# Fitting a minibinder to a cupredoxin-like domain

How can a small helical protein cover oily side chains while satisfying the polar groups beside them? That is the problem posed by this site on the EfeO-type cupredoxin-like domain-containing protein from Novosphingobium sp. Leaf2, where phenylalanine, methionine and leucine lie near loops bearing serine and threonine.

Target: MLAMVPAVAAAQPANAQSVTRIDVELSSFKIMPETITLDHGKSYVLHIANTSTSGHNFVAKGFFAASRGVKPPLSSDGKIELGGGESVDIKLIAPAPGRYDVHCSHLMHSTFGMKGTIIVR

Starting binder, 68 residues: SALEREIRKLMALFFKRKIKKAEKKGNKKAAAALAALAEKLLSDDFFEEFMKENPPEEVREAMERLLQ

Predicted structure:
Amino acid sequence: MLAMVPAVAAAQPANAQSVTRIDVELSSFKIMPETITLDHGKSYVLHIANTSTSGHNFVAKGFFAASRGVKPPLSSDGKIELGGGESVDIKLIAPAPGRYDVHCSHLMHSTFGMKGTIIVR
Amino acid sequence: SALEREIRKLMALFFKRKIKKAEKKGNKKAAAALAALAEKLLSDDFFEEFMKENPPEEVREAMERLLQ
Repeated sequence: MLAMVPAVAAAQPANAQSVTRIDVELSSFKIMPETITLDHGKSYVLHIANTSTSGHNFVAKGFFAASRGVKPPLSSDGKIELGGGESVDIKLIAPAPGRYDVHCSHLMHSTFGMKGTIIVR
Repeated sequence: SALEREIRKLMALFFKRKIKKAEKKGNKKAAAALAALAEKLLSDDFFEEFMKENPPEEVREAMERLLQ
């Protein structure tokens, strides 16, 4: 009888416990950490939080375009807009090794230092 | 306000330093572009728009950090 598939993949070790979480903070003219290091082909959850009271964004067009399995789907400009206190989780598979620039595109924010780098090894 | 006047001074100092750095490198085009940007940003209309979108205390803290 096939009433139930025992031990279905729902118990697979590939659940949330096997996915590495990266915490990214957007705040007053800063992206922290300024350098994020990932290993290509591995799965990550980017937790991006705006801890300030004003709007900021996380712009990483090249990184998101090169990444695989990006969830939720992002706009083609690779821009994640967050109001004060907002956060988002972005699931992805890290792209080919390389250096990928990140910045906030709000007026003058990157000029005042709101930028960073994702290094994929 | 007093806080906004302080912020204007900090911004002006930030741009003065960046312009001087570009001049020391002999990059006259970068220095001129920075001077034009500073003049525009510190105009009353543009500064007011910037301060609408950026809380003054956060701007002051960022400028102080950048000037260390």

All structures and binding outcomes here come from computation, and none has been measured. Each round mutates the baseline, meaning the best binder so far.

## Round 1: M63K

Problem: Binder M63, in helix 4, rests against target F112. What happens with lysine there?

Solution: Predicted affinity falls, and no reliable pose emerges. A charge is probably costly beside that aromatic ring.

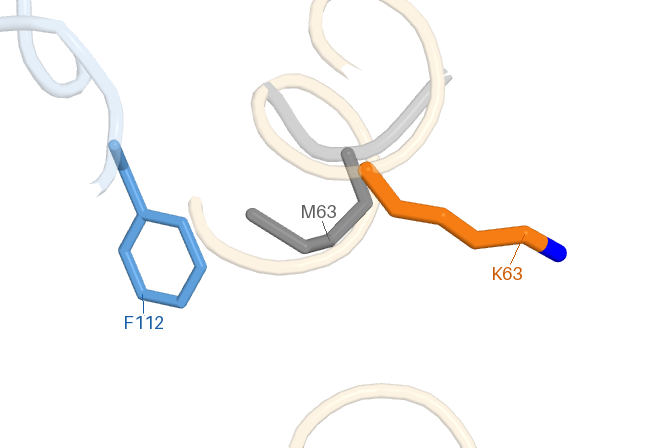
M63K near target F112, with the old side chain gray, the new one orange and the target blue. Dashes in these pictures mark polar contacts in a single prediction; the text counts only contacts that most of the models share.

## Round 2: L37Q, L41I and P55D

Problem: Binder L37 and L41, in helix 2, touch target M108, while loop residue P55 meets target S54. How do the three mutations fare together?

Solution: They come out ahead in the prediction and join the baseline. Q37 grazes target T111, I41 keeps the M108 contact, and D55 forms a hydrogen bond to target T53 and a backbone one to S54. Better polar pairing may help, but no single mutation can be credited.

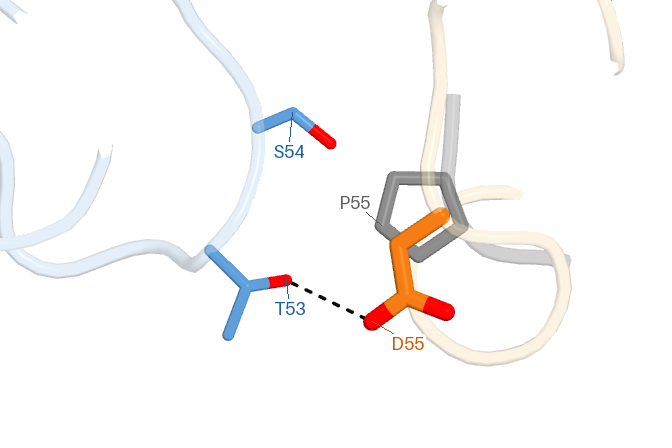
P55D with target T53 and S54.

## Round 3: K9R

Problem: Binder K9, in helix 1, makes no lasting target contact. Does arginine change anything?

Solution: Predicted affinity rises, so K9R is kept. R9 also lacks a steady partner. Elsewhere, binder I41 gains target L107, and D55 loses its hydrogen bond to target T53. These shifts do not clearly explain the gain.

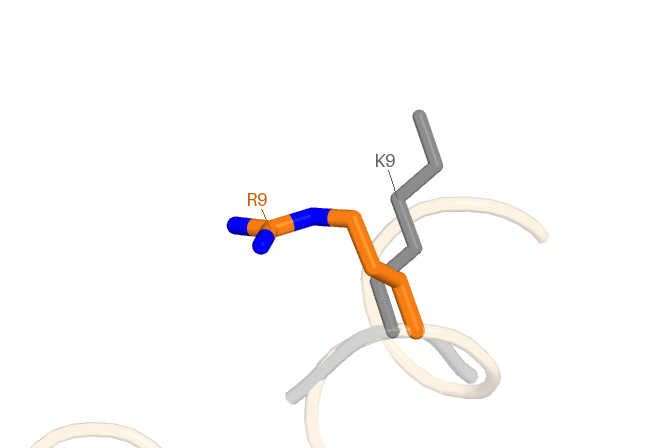
K9R, with no target residue near enough to draw.

## Round 4: E64R

Problem: Binder E64, in helix 4, has no consistent partner on the target. What does reversing its charge do?

Solution: The variant comes out ahead in the prediction and becomes the baseline. R64 finds no partner either, so the contacts offer no explanation.

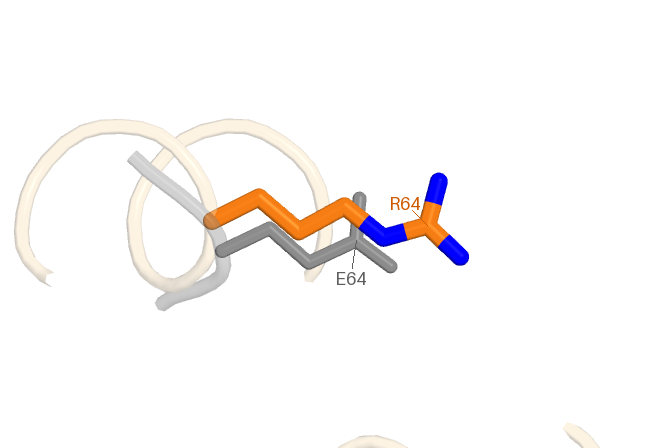
E64R, with no target residue in drawing range.

## Round 5: Q37L

Problem: In the current baseline, Q37 lies against target M108 and hydrogen-bonds to T111. What if leucine returns?

Solution: Predicted affinity falls, and glutamine stays. L37 still touches target M108, but its side chain cannot hydrogen-bond to T111, which suggests that the amide is useful at this edge of the hydrophobic patch.

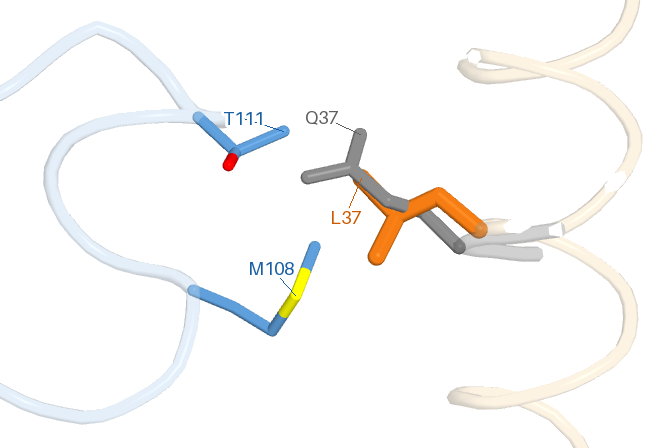
Q37L with target M108 and T111.

## Round 6: K40F

Problem: Binder K40, in helix 2, holds no steady target contact. How does phenylalanine do?

Solution: It comes out far behind in the prediction, with no dependable pose. Trading a surface charge for an oily ring may disturb the binder, but no contacts are available to confirm this.

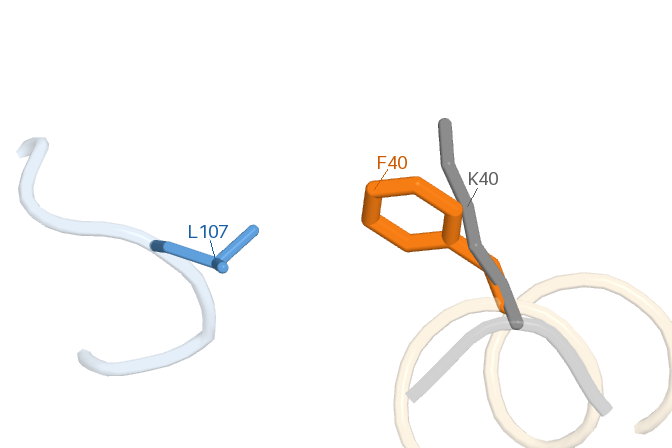
K40F laid onto the earlier design's pose, with target L107.

## Round 7: F14Y, Q37L and E58Q

Problem: Binder F14, in helix 1, touches target F112, and Q37 meets target M108 and T111. Binder E58, in helix 4, hydrogen-bonds to target S28, T53 and S54. What follows from changing all three?

Solution: Predicted affinity falls, and the baseline stands. The pose shifts: Y14 lies on target T111, L37 skims target L107, and Q58 only brushes target S28 and F29. Binder M11 and F15 lose target F112, while V59 and A62 gain it. Lost hydrogen bonds plausibly contribute, though the mutations' effects cannot be separated here.

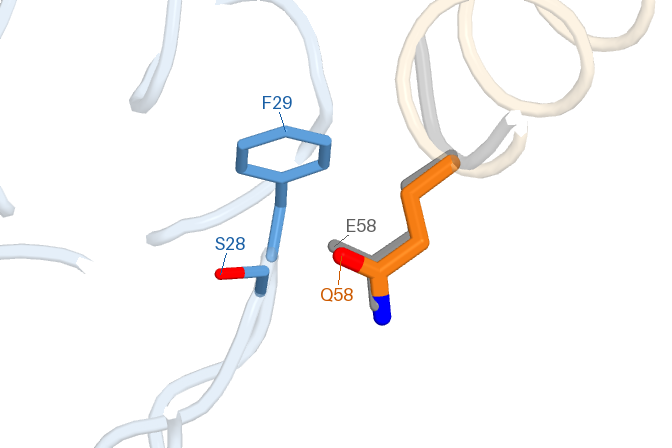
E58Q with target S28 and F29, the old binder laid onto the new pose.

## Round 8: E58N

Problem: Binder E58 also nestles against target S52 and T53, and its hydrogen bonds include the backbone of T53 and S54. What does asparagine do in its place?

Solution: Predicted affinity falls sharply. N58 rests on target S28 and F29 without those bonds, and binder M11 and F14 lose target F112. The shorter, neutral amide probably cannot reach and satisfy the same donors.

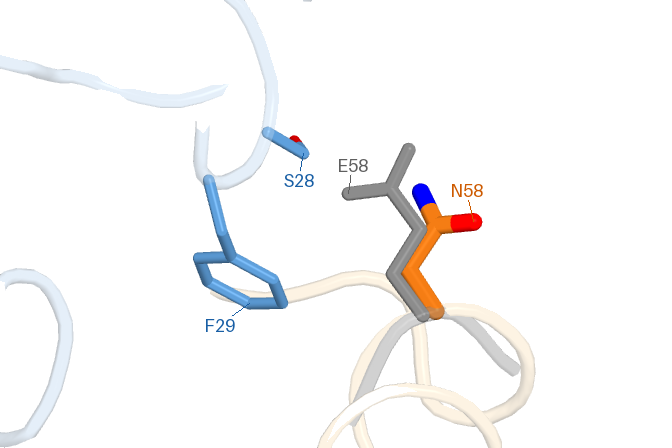
E58N with target S28 and F29, the old binder overlaid on the new pose.

## Round 9: E58T

Problem: The baseline retains E58, bonded to target S28, T53 and S54. How does threonine compare?

Solution: It comes out behind in the prediction. T58 contacts target S28 and F29, but its hydroxyl replaces none of the bonds, and binder helix 1 again loses contacts. Reach and charge may both be missing.

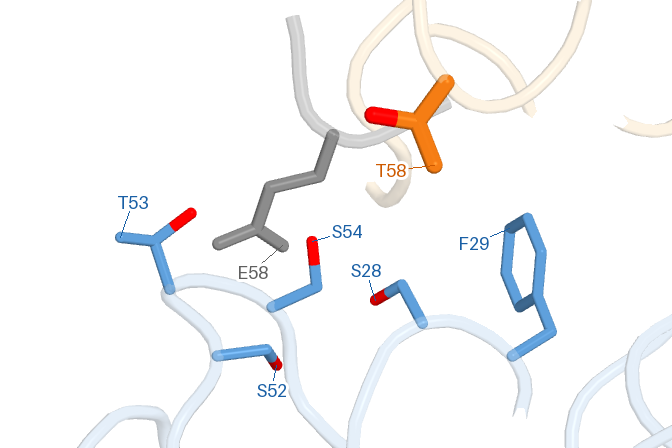
E58T with target S28, F29, S52, T53 and S54.

## Round 10: F15A

Problem: Binder F15, in helix 1, spans target M108, T111 and F112. What is the effect of alanine?

Solution: A large fall in predicted affinity follows. A15 makes no steady contact, although binder F46 now meets target L107 and M108. A methyl group likely leaves much of the ring's space unfilled.

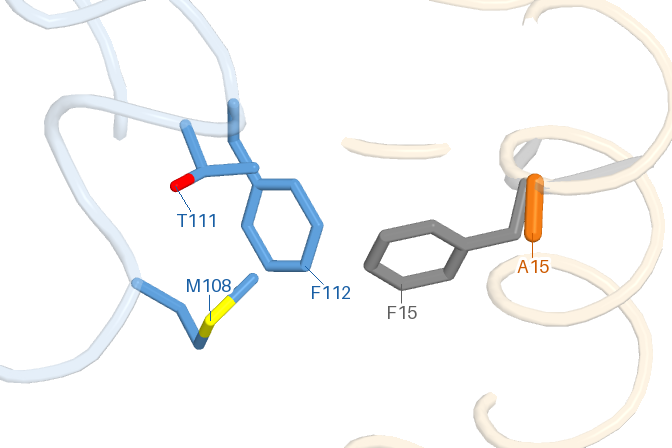
F15A with target M108, T111 and F112.

## Round 11: E58H

Problem: How does histidine fare in place of binder E58, among target S28, S52, T53 and S54?

Solution: Predicted affinity falls. The pose moves, H58 leans on target S28 and F29, and the hydrogen bonds vanish. Every replacement so far also costs helix 1 contacts, suggesting that glutamate helps position the whole binder.

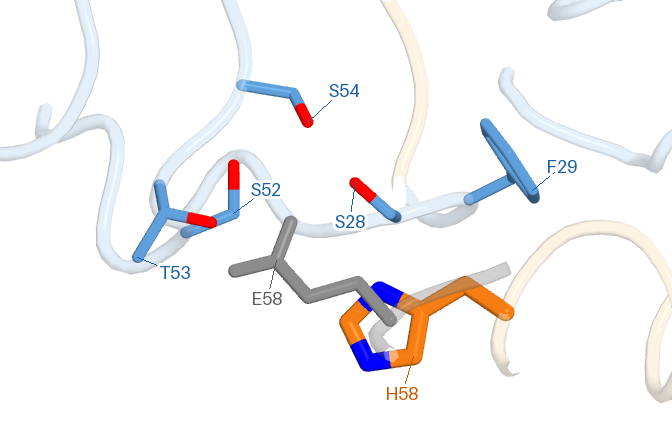
E58H with target S28, F29, S52, T53 and S54.

## Round 12: N54T

Problem: Binder loop residue N54 hydrogen-bonds to target H109. What happens with threonine, another small polar residue?

Solution: The prediction puts it far behind. T54 merely grazes target S54 and H109, although binder D55 regains its bond to target T53. Polarity alone seems insufficient without the amide's reach and geometry.

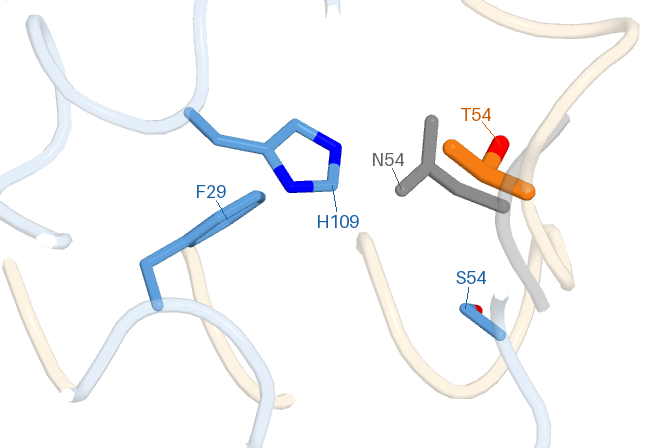
N54T with target F29, S54 and H109.

## Round 13: F14N

Problem: Binder F14 sits against target F112. What comes of exchanging its ring for an amide?

Solution: Predicted affinity falls steeply. N14 hardly reaches target F112. Binder K18 now touches that ring and bonds to the backbone of target T111, but apparently cannot replace the aromatic packing.

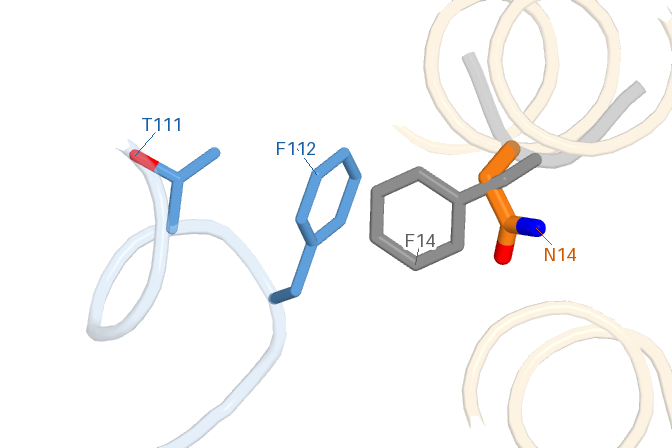
F14N with target T111 and F112.

## Round 14: N54Y

Problem: Binder N54 remains bonded to target H109 in the baseline. How does tyrosine fare there?

Solution: It comes out far behind in the prediction and yields no trustworthy pose. As with threonine, the amide is gone, and the bulky ring may also crowd the loop.

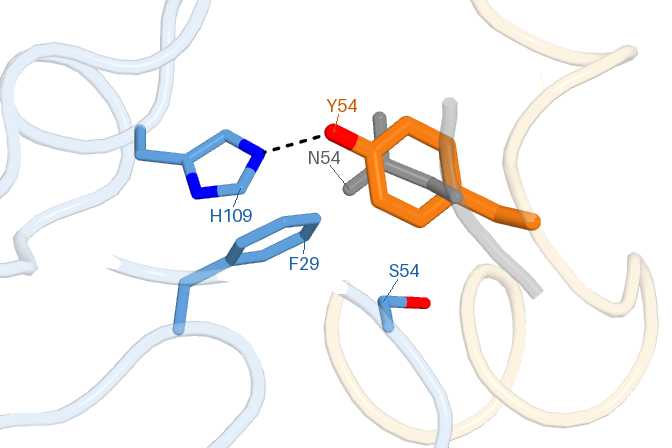
N54Y with target F29, S54 and H109.

## Round 15: F46W, E49P and N54T

Problem: In binder helix 3, F46 skims target L107 and E49 has no steady contact, while N54 bonds to target H109. What does this combination do?

Solution: Predicted affinity falls a long way, so none is kept. W46 covers target L107 and M108, P49 has no lasting partner, and T54 loses the H109 bond. Binder F14 and F15 leave target F112. N54T could suffice to explain this, given round 12, and proline may also strain the helix.

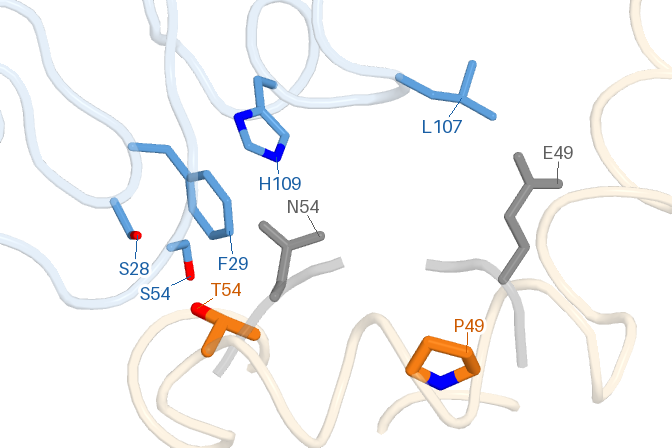
N54T and E49P with target S28, F29, S54, L107 and H109.

## Round 16: F46G

Problem: Binder F46 lightly touches target L107. What if its side chain is removed?

Solution: Predicted affinity rises, and F46G enters the baseline. G46 makes no steady target contact. Removing the ring might let neighbouring residues settle, but the contacts do not establish why it helps.

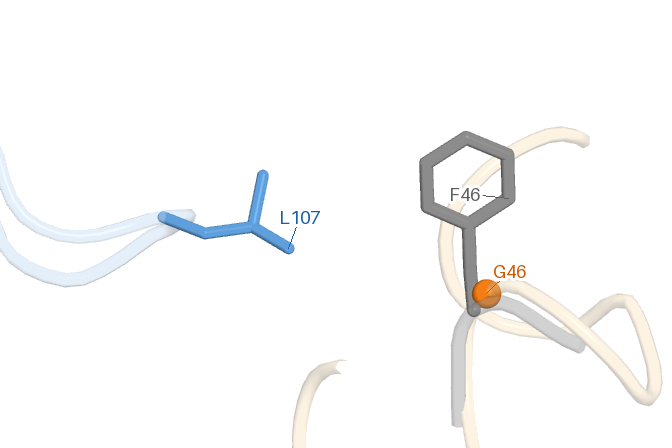
F46G with target L107.

## Round 17: F50M

Problem: Binder F50, in helix 3, bridges target M108 and F112. How does methionine, also hydrophobic, compare?

Solution: The mutant comes out far behind in the prediction. M50 keeps target F112 and reaches F29 but loses M108. A broad, rigid ring probably fills this space better than a flexible chain.

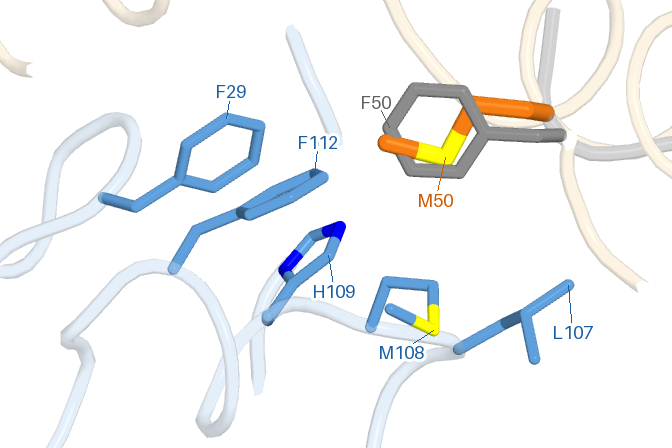
F50M with target F29, L107, M108, H109 and F112.

## Round 18: K21E, N27D and E49L

Problem: Binder K21, in helix 1, and loop residue N27 have no stable target contacts, while E49 now rests on target L107. What do these mutations bring?

Solution: Predicted affinity is essentially unchanged, and the baseline stays. E21 and D27 remain uninvolved, and L49 keeps the contact with target L107. A more hydrophobic side chain there shows no evident benefit in this combination.

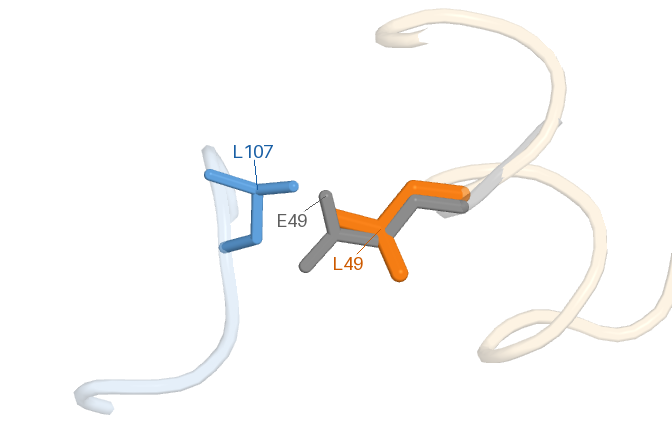
E49L with target L107.

## What does this target want from a binder?

The best design is that of round 16, carrying K9R, L37Q, L41I, F46G, P55D and E64R. It comes out far ahead of the start in the prediction.

Final binder: SALEREIRRLMALFFKRKIKKAEKKGNKKAAAALAAQAEKILSDDGFEEFMKENDPEEVREAMRRLLQ

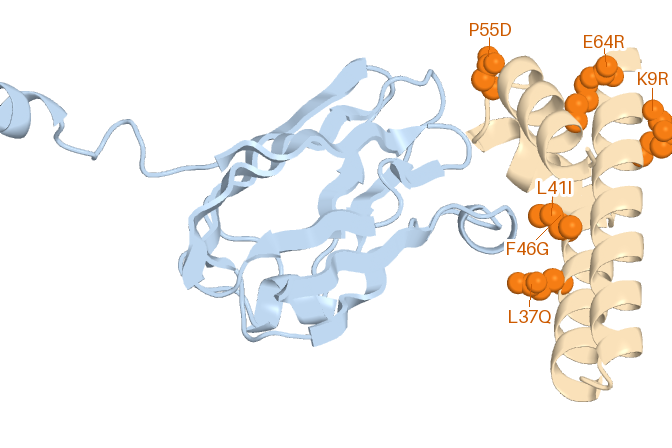
The final complex, with the target pale blue, the binder pale orange and side chains that differ from the start as orange spheres.

The predictions favor phenylalanines at binder positions 14, 15 and 50, together covering target M108, T111 and F112. Binder M11, M63 and L66 complete the hydrophobic surround of target F112, and I41 lies on target L107 and M108.

Beside that patch, they favor specific polar partners: binder E58 for target S28, T53 and S54, binder N54 for target H109, and binder Q37 for target T111. They also favor binder R9, R64 and G46, for reasons the contacts leave open, while I41 and D55 are supported only as part of a group.

They argue against shrinking or replacing the three central rings with the residues tried, putting lysine at 63 or phenylalanine at 40, and treating other polar residues as stand-ins for binder N54 or E58.